# Edits to a minibinder against (R)-specific enoyl-CoA hydratase

## The starting design

The starting design is a 68-residue minibinder directed at (R)-specific enoyl-CoA hydratase. All structures and binding effects described here are computed, and none has been measured.

Target sequence: MLRRVGENEYVEEHGGDYEDFEPGMTIKHWPGRTLSEADNTWLTLLTMNQHPLHFDQAYGAQVEYGRVLVNSSITLALVSGMTVQALSARAVANLGWEKVRLKDPLFVGDTLYATSKILAKRPSKSQPNKGIVTVETLGIKSTGETVITFERSFMVLRRDYIAAQSSSSQD

Starting binder sequence: GFIVEYNGREYYVEESLVIDDGRPAVLLTIVVPEDVDLTADDQFMILLLVLQKHGNSAQPIVVEFEKR

Predicted starting complex, target first:
């Protein structure tokens, strides 16, 4: 999205204010991300994940799927990151993650997309110019399988909040 | 179970078997002491560390935080 800030001058805008989110909204995030050998190798080695399922191809050949699997932390990180530009880029705070479920394996060569659904929103009681948005996100392969689901909450500004109320000595 | 370390504090992770959506899954319960308040950023980093250390992506996984 582009917002004009001067003569022939624009800024990119990402994320949203409280009023931009409504319960029941569904967002299909774009673009997706194709997993590479480098992703799995790099993050496994950088984090010293020692489980051979992610880097030992001989070991991977002997397990149920017959191949190494992508590290589940990569799955969570990528899907979460895919949502930022549409959901939380202008959030004033992250509030929490809940109901994290890894449902199906992810392999090198798979392409992930993310979708999100606005579950609820409410004004903040302690910070009345802000609101809390709760979202369910799914990481879905291009082939249709859901590999991860989670809920998260984040705090955003209320664009339509009337500041005069907050300055009243009688509030 | 196992332990993850974050910002100088250790968190115990319990492992158990549950049924999630009609399928067997591993439940990873991250035990948080009652006197510890995690920020959302702390939760996210701990989730990553738990999934990294657990390592086994072959079974469905459910991850939860529990105060004790």
């Amino acid at each position: 999205m582009l917002r004009r800030v001067g003569e022939n001058e624009y800024v990119e805008e990402h994320g949203g204010d409280y009023e931009d989110f409504e319960p029941g909204m569904t967002i299909k995030h774009w673009p997706g991300r194709t997993l590479s050998e480098a992703d799995n190798t790099w993050l496994t080695l950088l984090t010293m994940n020692q489980h051979p399922l992610h880097f030992d191809q001989a070991y991977g050949a002997q397990v149920e799927y017959g191949r190494v699997l992508v590290n589940s932390s990569i799955t969570l990180a990528l899907v979460s990151g895919m949502t930022v530009q549409a959901l939380s880029a202008r959030a004033v705070a992250n509030l929490g993650w809940e109901k994290v479920r890894l449902k199906d394996p992810l392999f090198v060569g798979d392409t992930l997309y993310a979708t999100s659904k606005i579950l609820a929103k409410r004004p903040s009681k302690s910070q009345p110019n802000k609101g809390i948005v709760t979202v369910e996100t799914l990481g879905i392969k291009s082939t249709g399988e859901t590999v991860i689901t989670f809920e998260r909450s984040f705090m955003v500004l209320r664009r339509d909040y009337i500041a005069a109320q907050s300055s009243s000595s009688q509030d | 179970g196992f332990i993850v370390e974050y910002n100088g504090r250790e968190y115990y992770v319990e492992e158990s078997l549950v049924i999630d959506d009609g399928r067997p899954a591993v439940l990873l319960t991250i035990v948080v002491p009652e006197d510890v308040d995690l920020t959302a950023d702390d939760q996210f980093m701990i989730l990553l560390l738990v999934l990294q250390k657990h390592g086994n992506s072959a079974q469905p996984i459910v991850v939860e935080f529990e105060k004790r």

The binder's first helix lies across target Ser73, Leu76 and Trp97, and the following loop reaches target His51, His54 and Tyr65. The binder's fourth strand pairs with the target backbone at Val100 and Leu102, while binder Asp20 and Asp21 form salt bridges with target Arg101 and Lys103. Each trial edits the binder and is compared with the baseline, the best design up to that point.

## Trial 1: Ala40Ser, Phe44Trp, Gln52Thr

In the binder's helix, Ala40 touches target Asn94 and Leu95, Phe44 meets Leu76, Ser80 and Trp97, and Gln52 lies against Thr47 and Ser73. The variant ranks far lower and is dropped. Ser40 and Thr52 add hydrogen bonds and Trp44 reaches target Ala77, but Thr52 loses target Thr47. These contacts do not single out a cause.

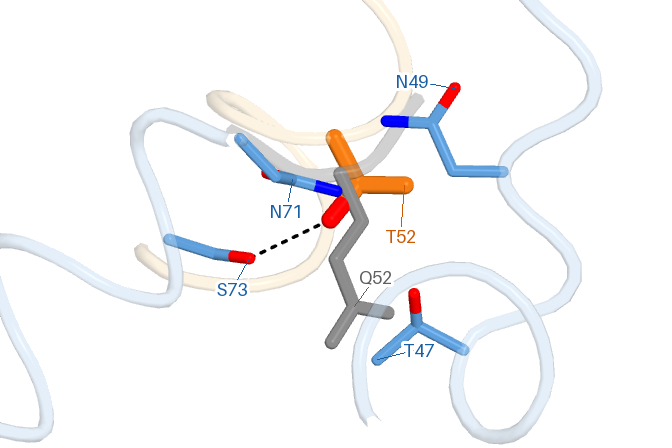
Gln52Thr near target Thr47, Asn49 and Ser73, with the old side chain gray, the new one orange and target residues blue. The close-ups each come from a single predicted structure, whose polar contacts are dashed; only those that persist from model to model count as bonds in the text.

## Trial 2: Ala40Gln, Gln52Met, Gly55Pro

Ala40 and Gln52 change again, along with Gly55, whose backbone hydrogen-bonds to target His54. Predicted binding is much weaker. Gln40 extends to target Gly96 and Trp97, Met52 reaches Leu43, and Pro55 rests on His51 without the His54 bond. Proline's restricted backbone may suit this loop poorly, though its effect is not isolated.

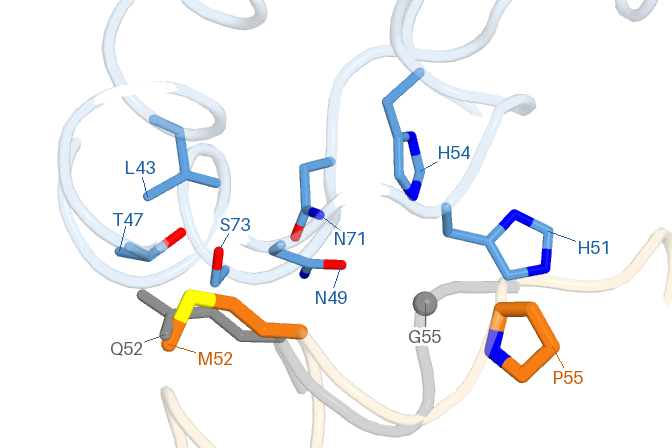
Gln52Met and Gly55Pro with target Leu43, Thr47, His51 and His54.

## Trial 3: Arg23Gln, Gln43Arg

Binder Arg23 and Gln43 hydrogen-bond to the target backbone at Lys103 and Trp97, respectively. Replacing both lowers predicted affinity sharply. Gln23 has no lasting partner, and Arg43 trades its bond for a salt bridge with target Glu98. An exposed charge pair apparently cannot make up for the lost backbone bonds.

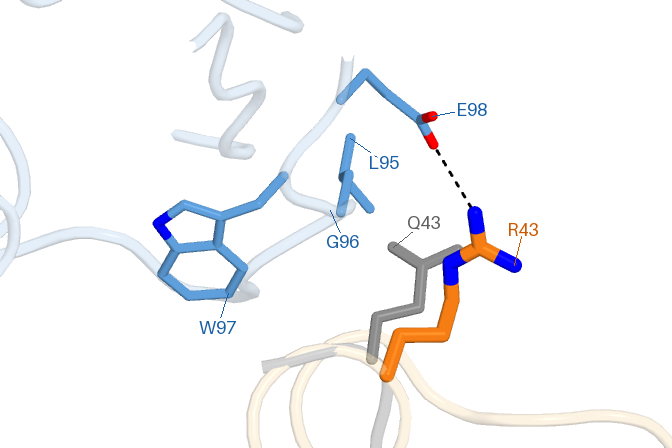
Gln43Arg beside target Trp97 and Glu98.

## Trial 4: Gln52Met, Ser57Asp

The edit at Gln52, next to target Thr47 and Ser73, is now paired with one at Ser57, which only grazes target Leu53 and Leu69. This design ranks higher and becomes the baseline. Met52 contacts target Leu43 and Thr47, keeping the backbone bond to Asn49. Asp57 hydrogen-bonds to target His54 and to the side chain and backbone of Ser72. The carboxylate plausibly anchors the loop while methionine adds nonpolar contact, but their shares cannot be separated.

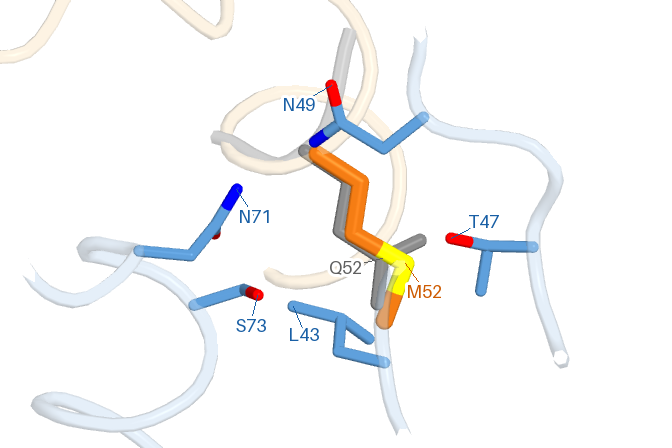
Gln52Met among target Leu43, Thr47, Asn49 and Ser73.

## Trial 5: Leu47Ala, Val63Ile

Binder Leu47 sits against target Leu76, Trp97 and Val100, and binder Val63 pairs with the Val100 backbone. Predicted binding is weaker. Ile63 keeps the pairing and adds side-chain contact with target Val100, whereas Ala47 hardly reaches Leu76. Uncovering this hydrophobic patch is the likelier cost.

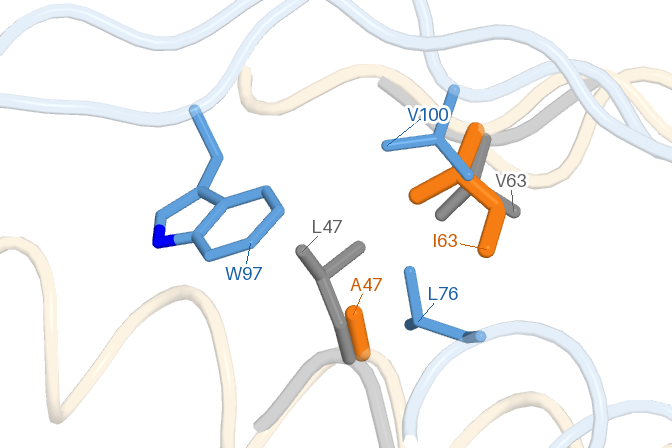
Leu47Ala and Val63Ile facing target Leu76, Trp97 and Val100.

## Trial 6: Leu51Tyr, Asp57Val, Val63Leu

Binder Leu51 nestles among target Ser72, Ser73, Leu76 and Leu102, Asp57 bonds to His54 and Ser72, and Val63 pairs with Val100. The variant ranks far below the baseline. It cannot be placed reliably on the target, so its contacts are unknown. Tyrosine could crowd the leucine's site, and valine cannot make aspartate's side-chain hydrogen bonds, but both explanations are tentative.

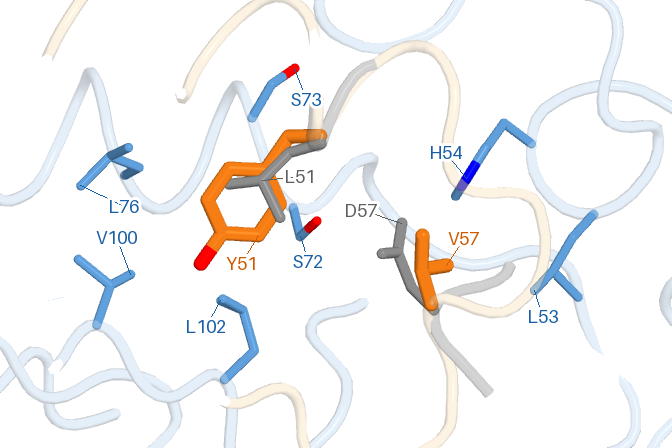
Asp57Val and Leu51Tyr, laid onto the earlier design's pose, near target His54, Ser72, Leu76 and Leu102.

## Trial 7: Phe44Trp, Leu47Ala

Both original side chains touch target Leu76 and Trp97. Predicted affinity is much lower after the change. Trp44 hydrogen-bonds to target Ser80 and meets Ala77 but leaves Leu76, which Ala47 only skims. The drop is larger than in trial 5, suggesting that the bigger ring fits poorly and cannot replace the leucine.

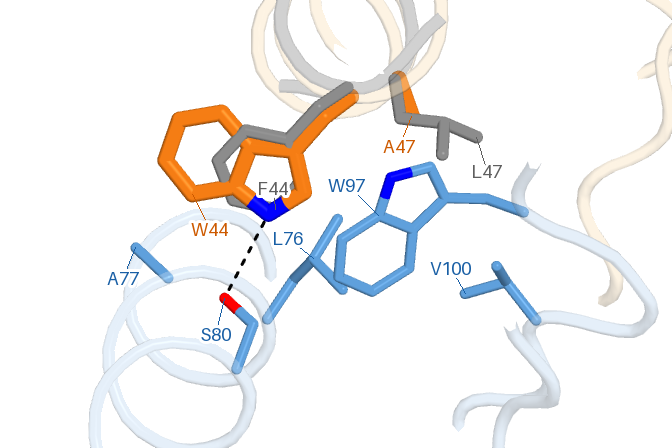
Phe44Trp and Leu47Ala around target Leu76, Ala77, Ser80 and Trp97.

## Trial 8: Leu47Met, Ala58Leu, Val63Ile

Binder Leu47 covers target Leu76, Trp97 and Val100, Ala58 makes a backbone hydrogen bond to Tyr65, and Val63 pairs with Val100. Predicted binding is stronger, and all three edits enter the baseline. Met47 retains leucine's partners, Leu58 lies against target Leu53, Val63 and Tyr65, and Ile63 presses on target Val100. Broader hydrophobic coverage probably explains the joint gain. The presence of Ile63 here also points to Ala47 as the liability in trial 5.

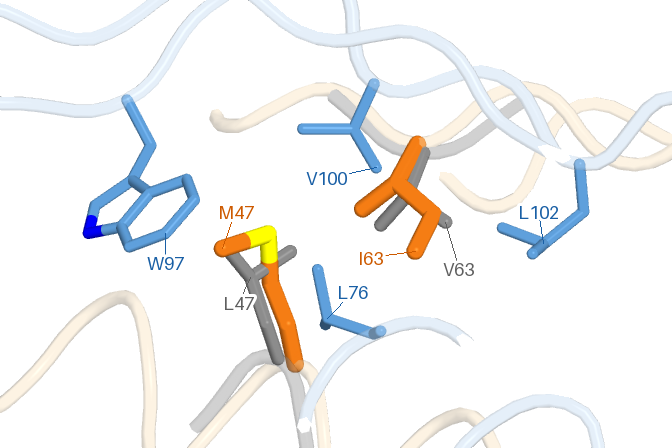
Leu47Met and Val63Ile against target Leu76, Trp97, Val100 and Leu102.

## Trial 9: Asp57Pro

Binder Asp57 hydrogen-bonds to target His54 and Ser72. With proline in its place, the design ranks far lower. Pro57 makes no persistent contact, and binder Arg23 loses its bond to target Lys103. This lone edit supports an anchoring role for the aspartate, although proline may also distort the loop.

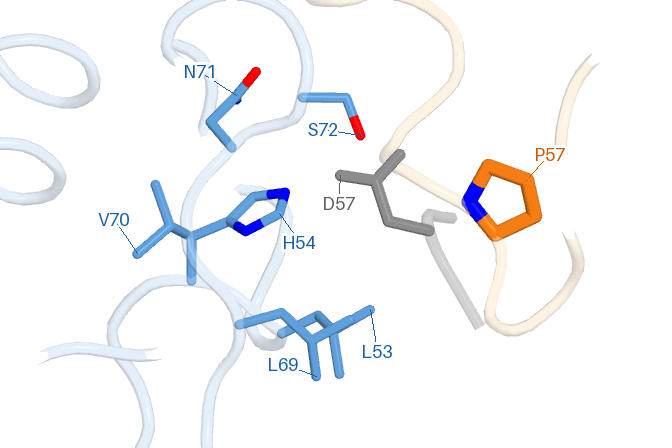
Asp57Pro near target His54, Asn71 and Ser72.

## Trial 10: Ile63Tyr

Binder Ile63 meets target Val100 through both backbone and side chain. Tyrosine makes predicted binding much weaker. The local contacts survive, but binder Arg23, Asp41 and Gly55 lose their hydrogen bonds to the target, while binder Asn56 gains one to His54. The bulky ring may shift the whole binder.

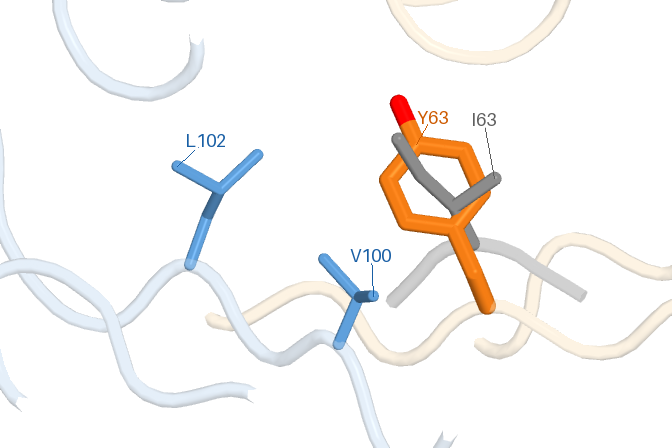
Ile63Tyr beside target Val100 and Leu102.

## Trial 11: Ala40Gly

In the current baseline, Ala40 touches target Asn94, Leu95 and Gly96, and its backbone bonds to Trp97. Predicted affinity is higher with glycine, which is carried forward. Gly40 keeps that bond and adds backbone-to-backbone hydrogen bonds with target Asn94 and Leu95. Removing the methyl group seems to let the helix approach the target strand more closely.

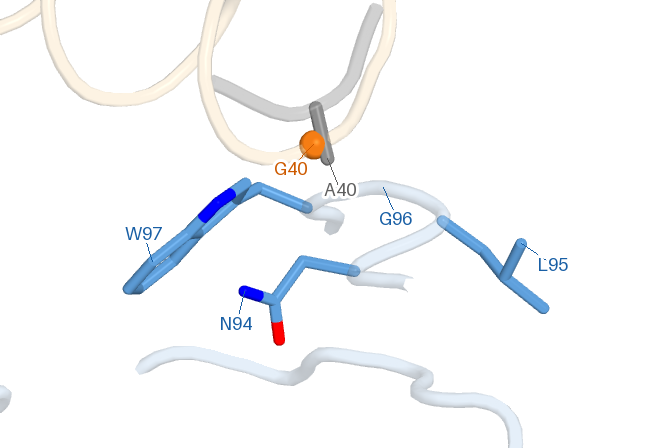
Ala40Gly along target Asn94, Leu95, Gly96 and Trp97.

## Trial 12: Asp20Asn, Val62Pro

Binder Asp20 forms a salt bridge with target Arg101, which Val62 also touches. The pair of edits ranks far lower. Neutral Asn20 is nearly out of contact, while Pro62 still meets the arginine and binder Glu64 takes up a salt bridge with it. Losing the original charge pair, putting proline in a strand, or both could be responsible.

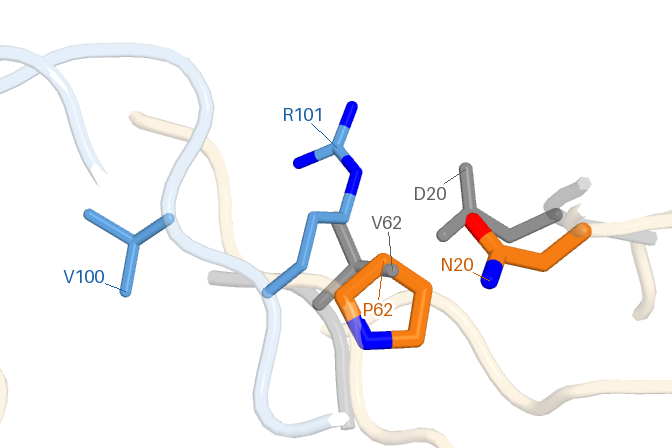
Val62Pro and Asp20Asn near target Val100 and Arg101.

## Trial 13: Thr39Val, Gly40Val, Asp57Trp

Binder Thr39 brushes target Asn94 and Leu95, Gly40 bonds to their backbone, and Asp57 holds His54 and Ser72. Predicted affinity falls steeply. Val39 has no stable partner, Val40 replaces the backbone bonds with side-chain contact, and Trp57 turns toward the target stretch from Leu102 to Pro105. The added bulk probably cannot repay the loss of both polar anchors.

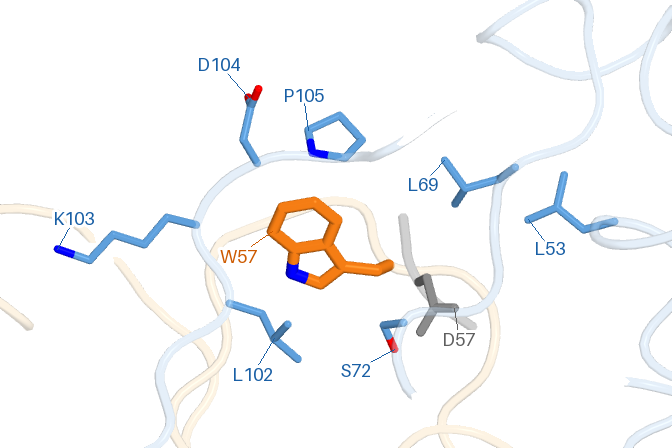
Asp57Trp with target Ser72, Leu102, Lys103, Asp104 and Pro105.

## Trial 14: Gln43Tyr

Binder Gln43 hydrogen-bonds to the backbone of target Trp97. The tyrosine variant ranks lower. Its ring makes only glancing contact with target Leu95, Gly96 and Trp97, which suggests that this strand edge is better served by a flexible amide.

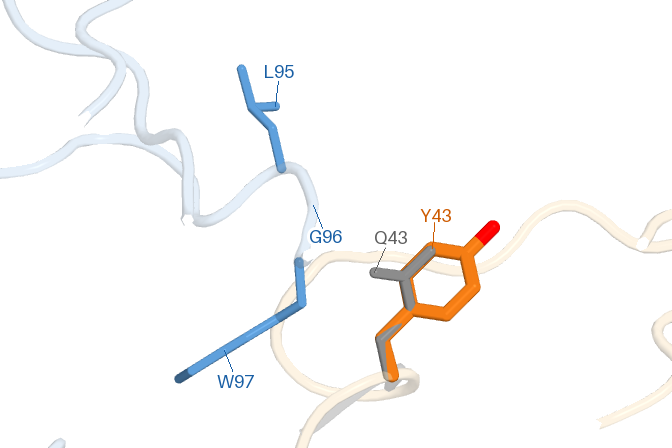
Gln43Tyr next to target Leu95, Gly96 and Trp97.

## Trial 15: Thr39Asp, Phe44Leu

Binder Thr39 lies at the fringe of target Asn94 and Leu95, and Phe44 now contacts Leu76, Ala77 and Trp97. Predicted binding is essentially unchanged, so the baseline stays. Asp39 remains peripheral, and Leu44 keeps target Leu76 and Trp97 while losing Ala77. An aromatic ring seems dispensable if those larger hydrophobic partners stay covered.

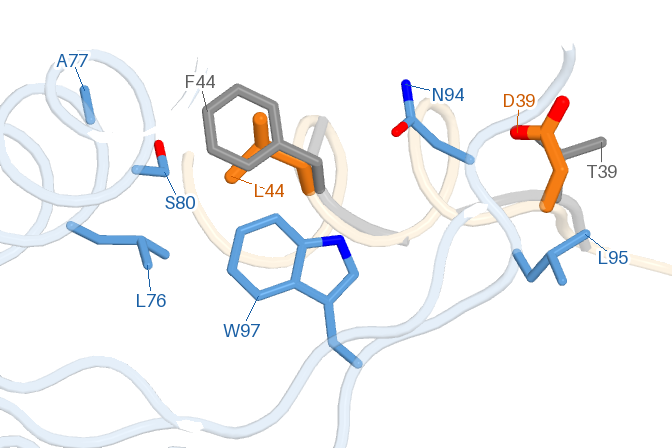
Phe44Leu and Thr39Asp with target Leu76, Ala77, Asn94 and Trp97.

## Trial 16: Asp41Tyr, Gln43Trp, Phe44Ile

Binder Asp41 and Gln43 hydrogen-bond to target Asn94 and Trp97, and Phe44 spans Leu76, Ala77 and Trp97. The result is much weaker predicted binding. Tyr41 loses steady contact, Trp43 lies along the target strand without a hydrogen bond, and Ile44 retains only target Trp97. Binder Gly40 also loses its bonds to target Leu95 and Trp97, so this end of the helix is probably seated less well.

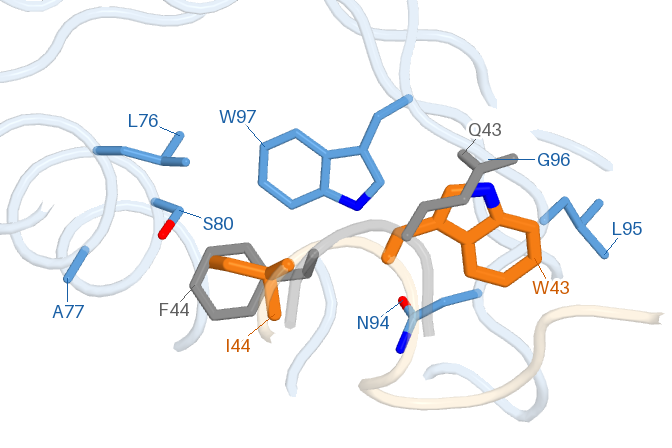
Gln43Trp and Phe44Ile near target Leu76, Leu95, Gly96 and Trp97.

## Trial 17: Leu51Ser, Gly55Leu, Asn56Gln

Binder Leu51 contacts target Ser72, Ser73, Leu76 and Leu102, Gly55 bonds to His54, and Asn56 rests on His51. This variant ranks far lower. Ser51 keeps only target Ser73, Leu55 meets His51 instead of bonding to His54, and Gln56 just reaches Leu53. Binder Asp57 also loses its His54 bond. Thinner packing and a disturbed loop may both contribute.

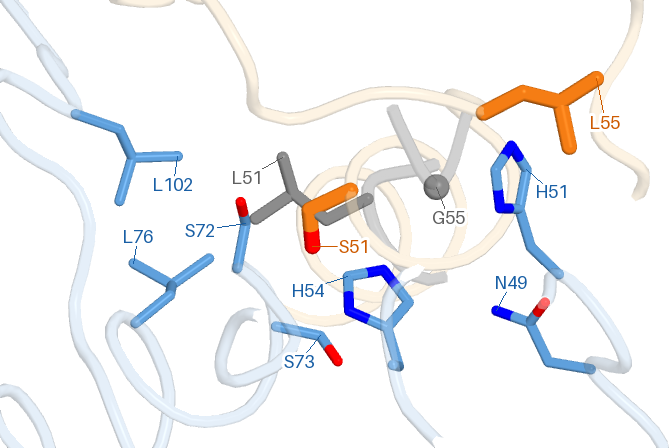
Leu51Ser and Gly55Leu among target His51, His54, Ser73 and Leu76.

## The final design

The best design is that of trial 11, carrying Ala40Gly, Leu47Met, Gln52Met, Ser57Asp, Ala58Leu and Val63Ile. It ranks far higher than the start, and its interface is predicted with confidence.

Final binder sequence: GFIVEYNGREYYVEESLVIDDGRPAVLLTIVVPEDVDLTGDDQFMIMLLVLMKHGNDLQPIVIEFEKR

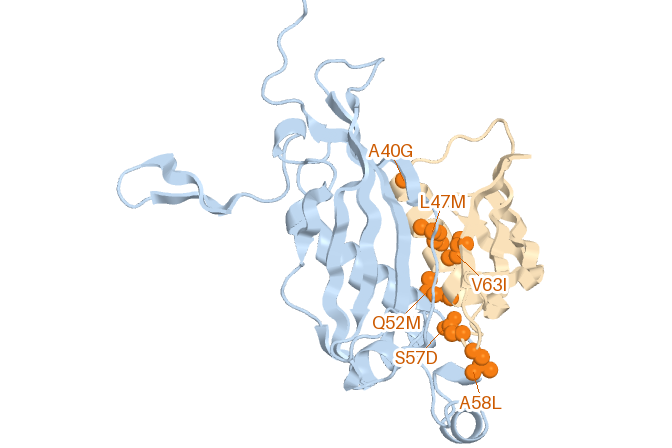
The whole final complex, with the target pale blue, the binder pale orange and side chains that differ from the start as orange spheres.

## What the target wants from a binder

The predictions favor a hydrophobic helix face over target Leu76, Trp97, Val100 and Leu102, with Phe or Leu at binder position 44, Met or Leu at 47, and Leu at 48 and 51. Binder Met52, Leu58 and Ile63 extend this nonpolar contact, though each was adopted together with other edits.

Around that core, the favored residues make specific polar contacts. Binder Gly40 bonds to the target backbone at Asn94 and Leu95, Gln43 to that of Trp97, and Asp57 to His54 and Ser72, and single edits support each choice. Evidence from combined edits also favors keeping binder Asp20 for target Arg101, Arg23 for Lys103, Asp41 for Asn94, and Gly55 for His54. Binder positions 61 and 63 supply the strand pairing with target Leu102 and Val100.

The predictions disfavor a side chain at binder position 40, aromatic rings at 43 or 63, and proline at 57. With less certainty, they argue against small residues at 47 or 51, tryptophan at 44, and proline at 55 or 62. Extra bulk is most consistently disfavored where it displaces an existing hydrogen bond.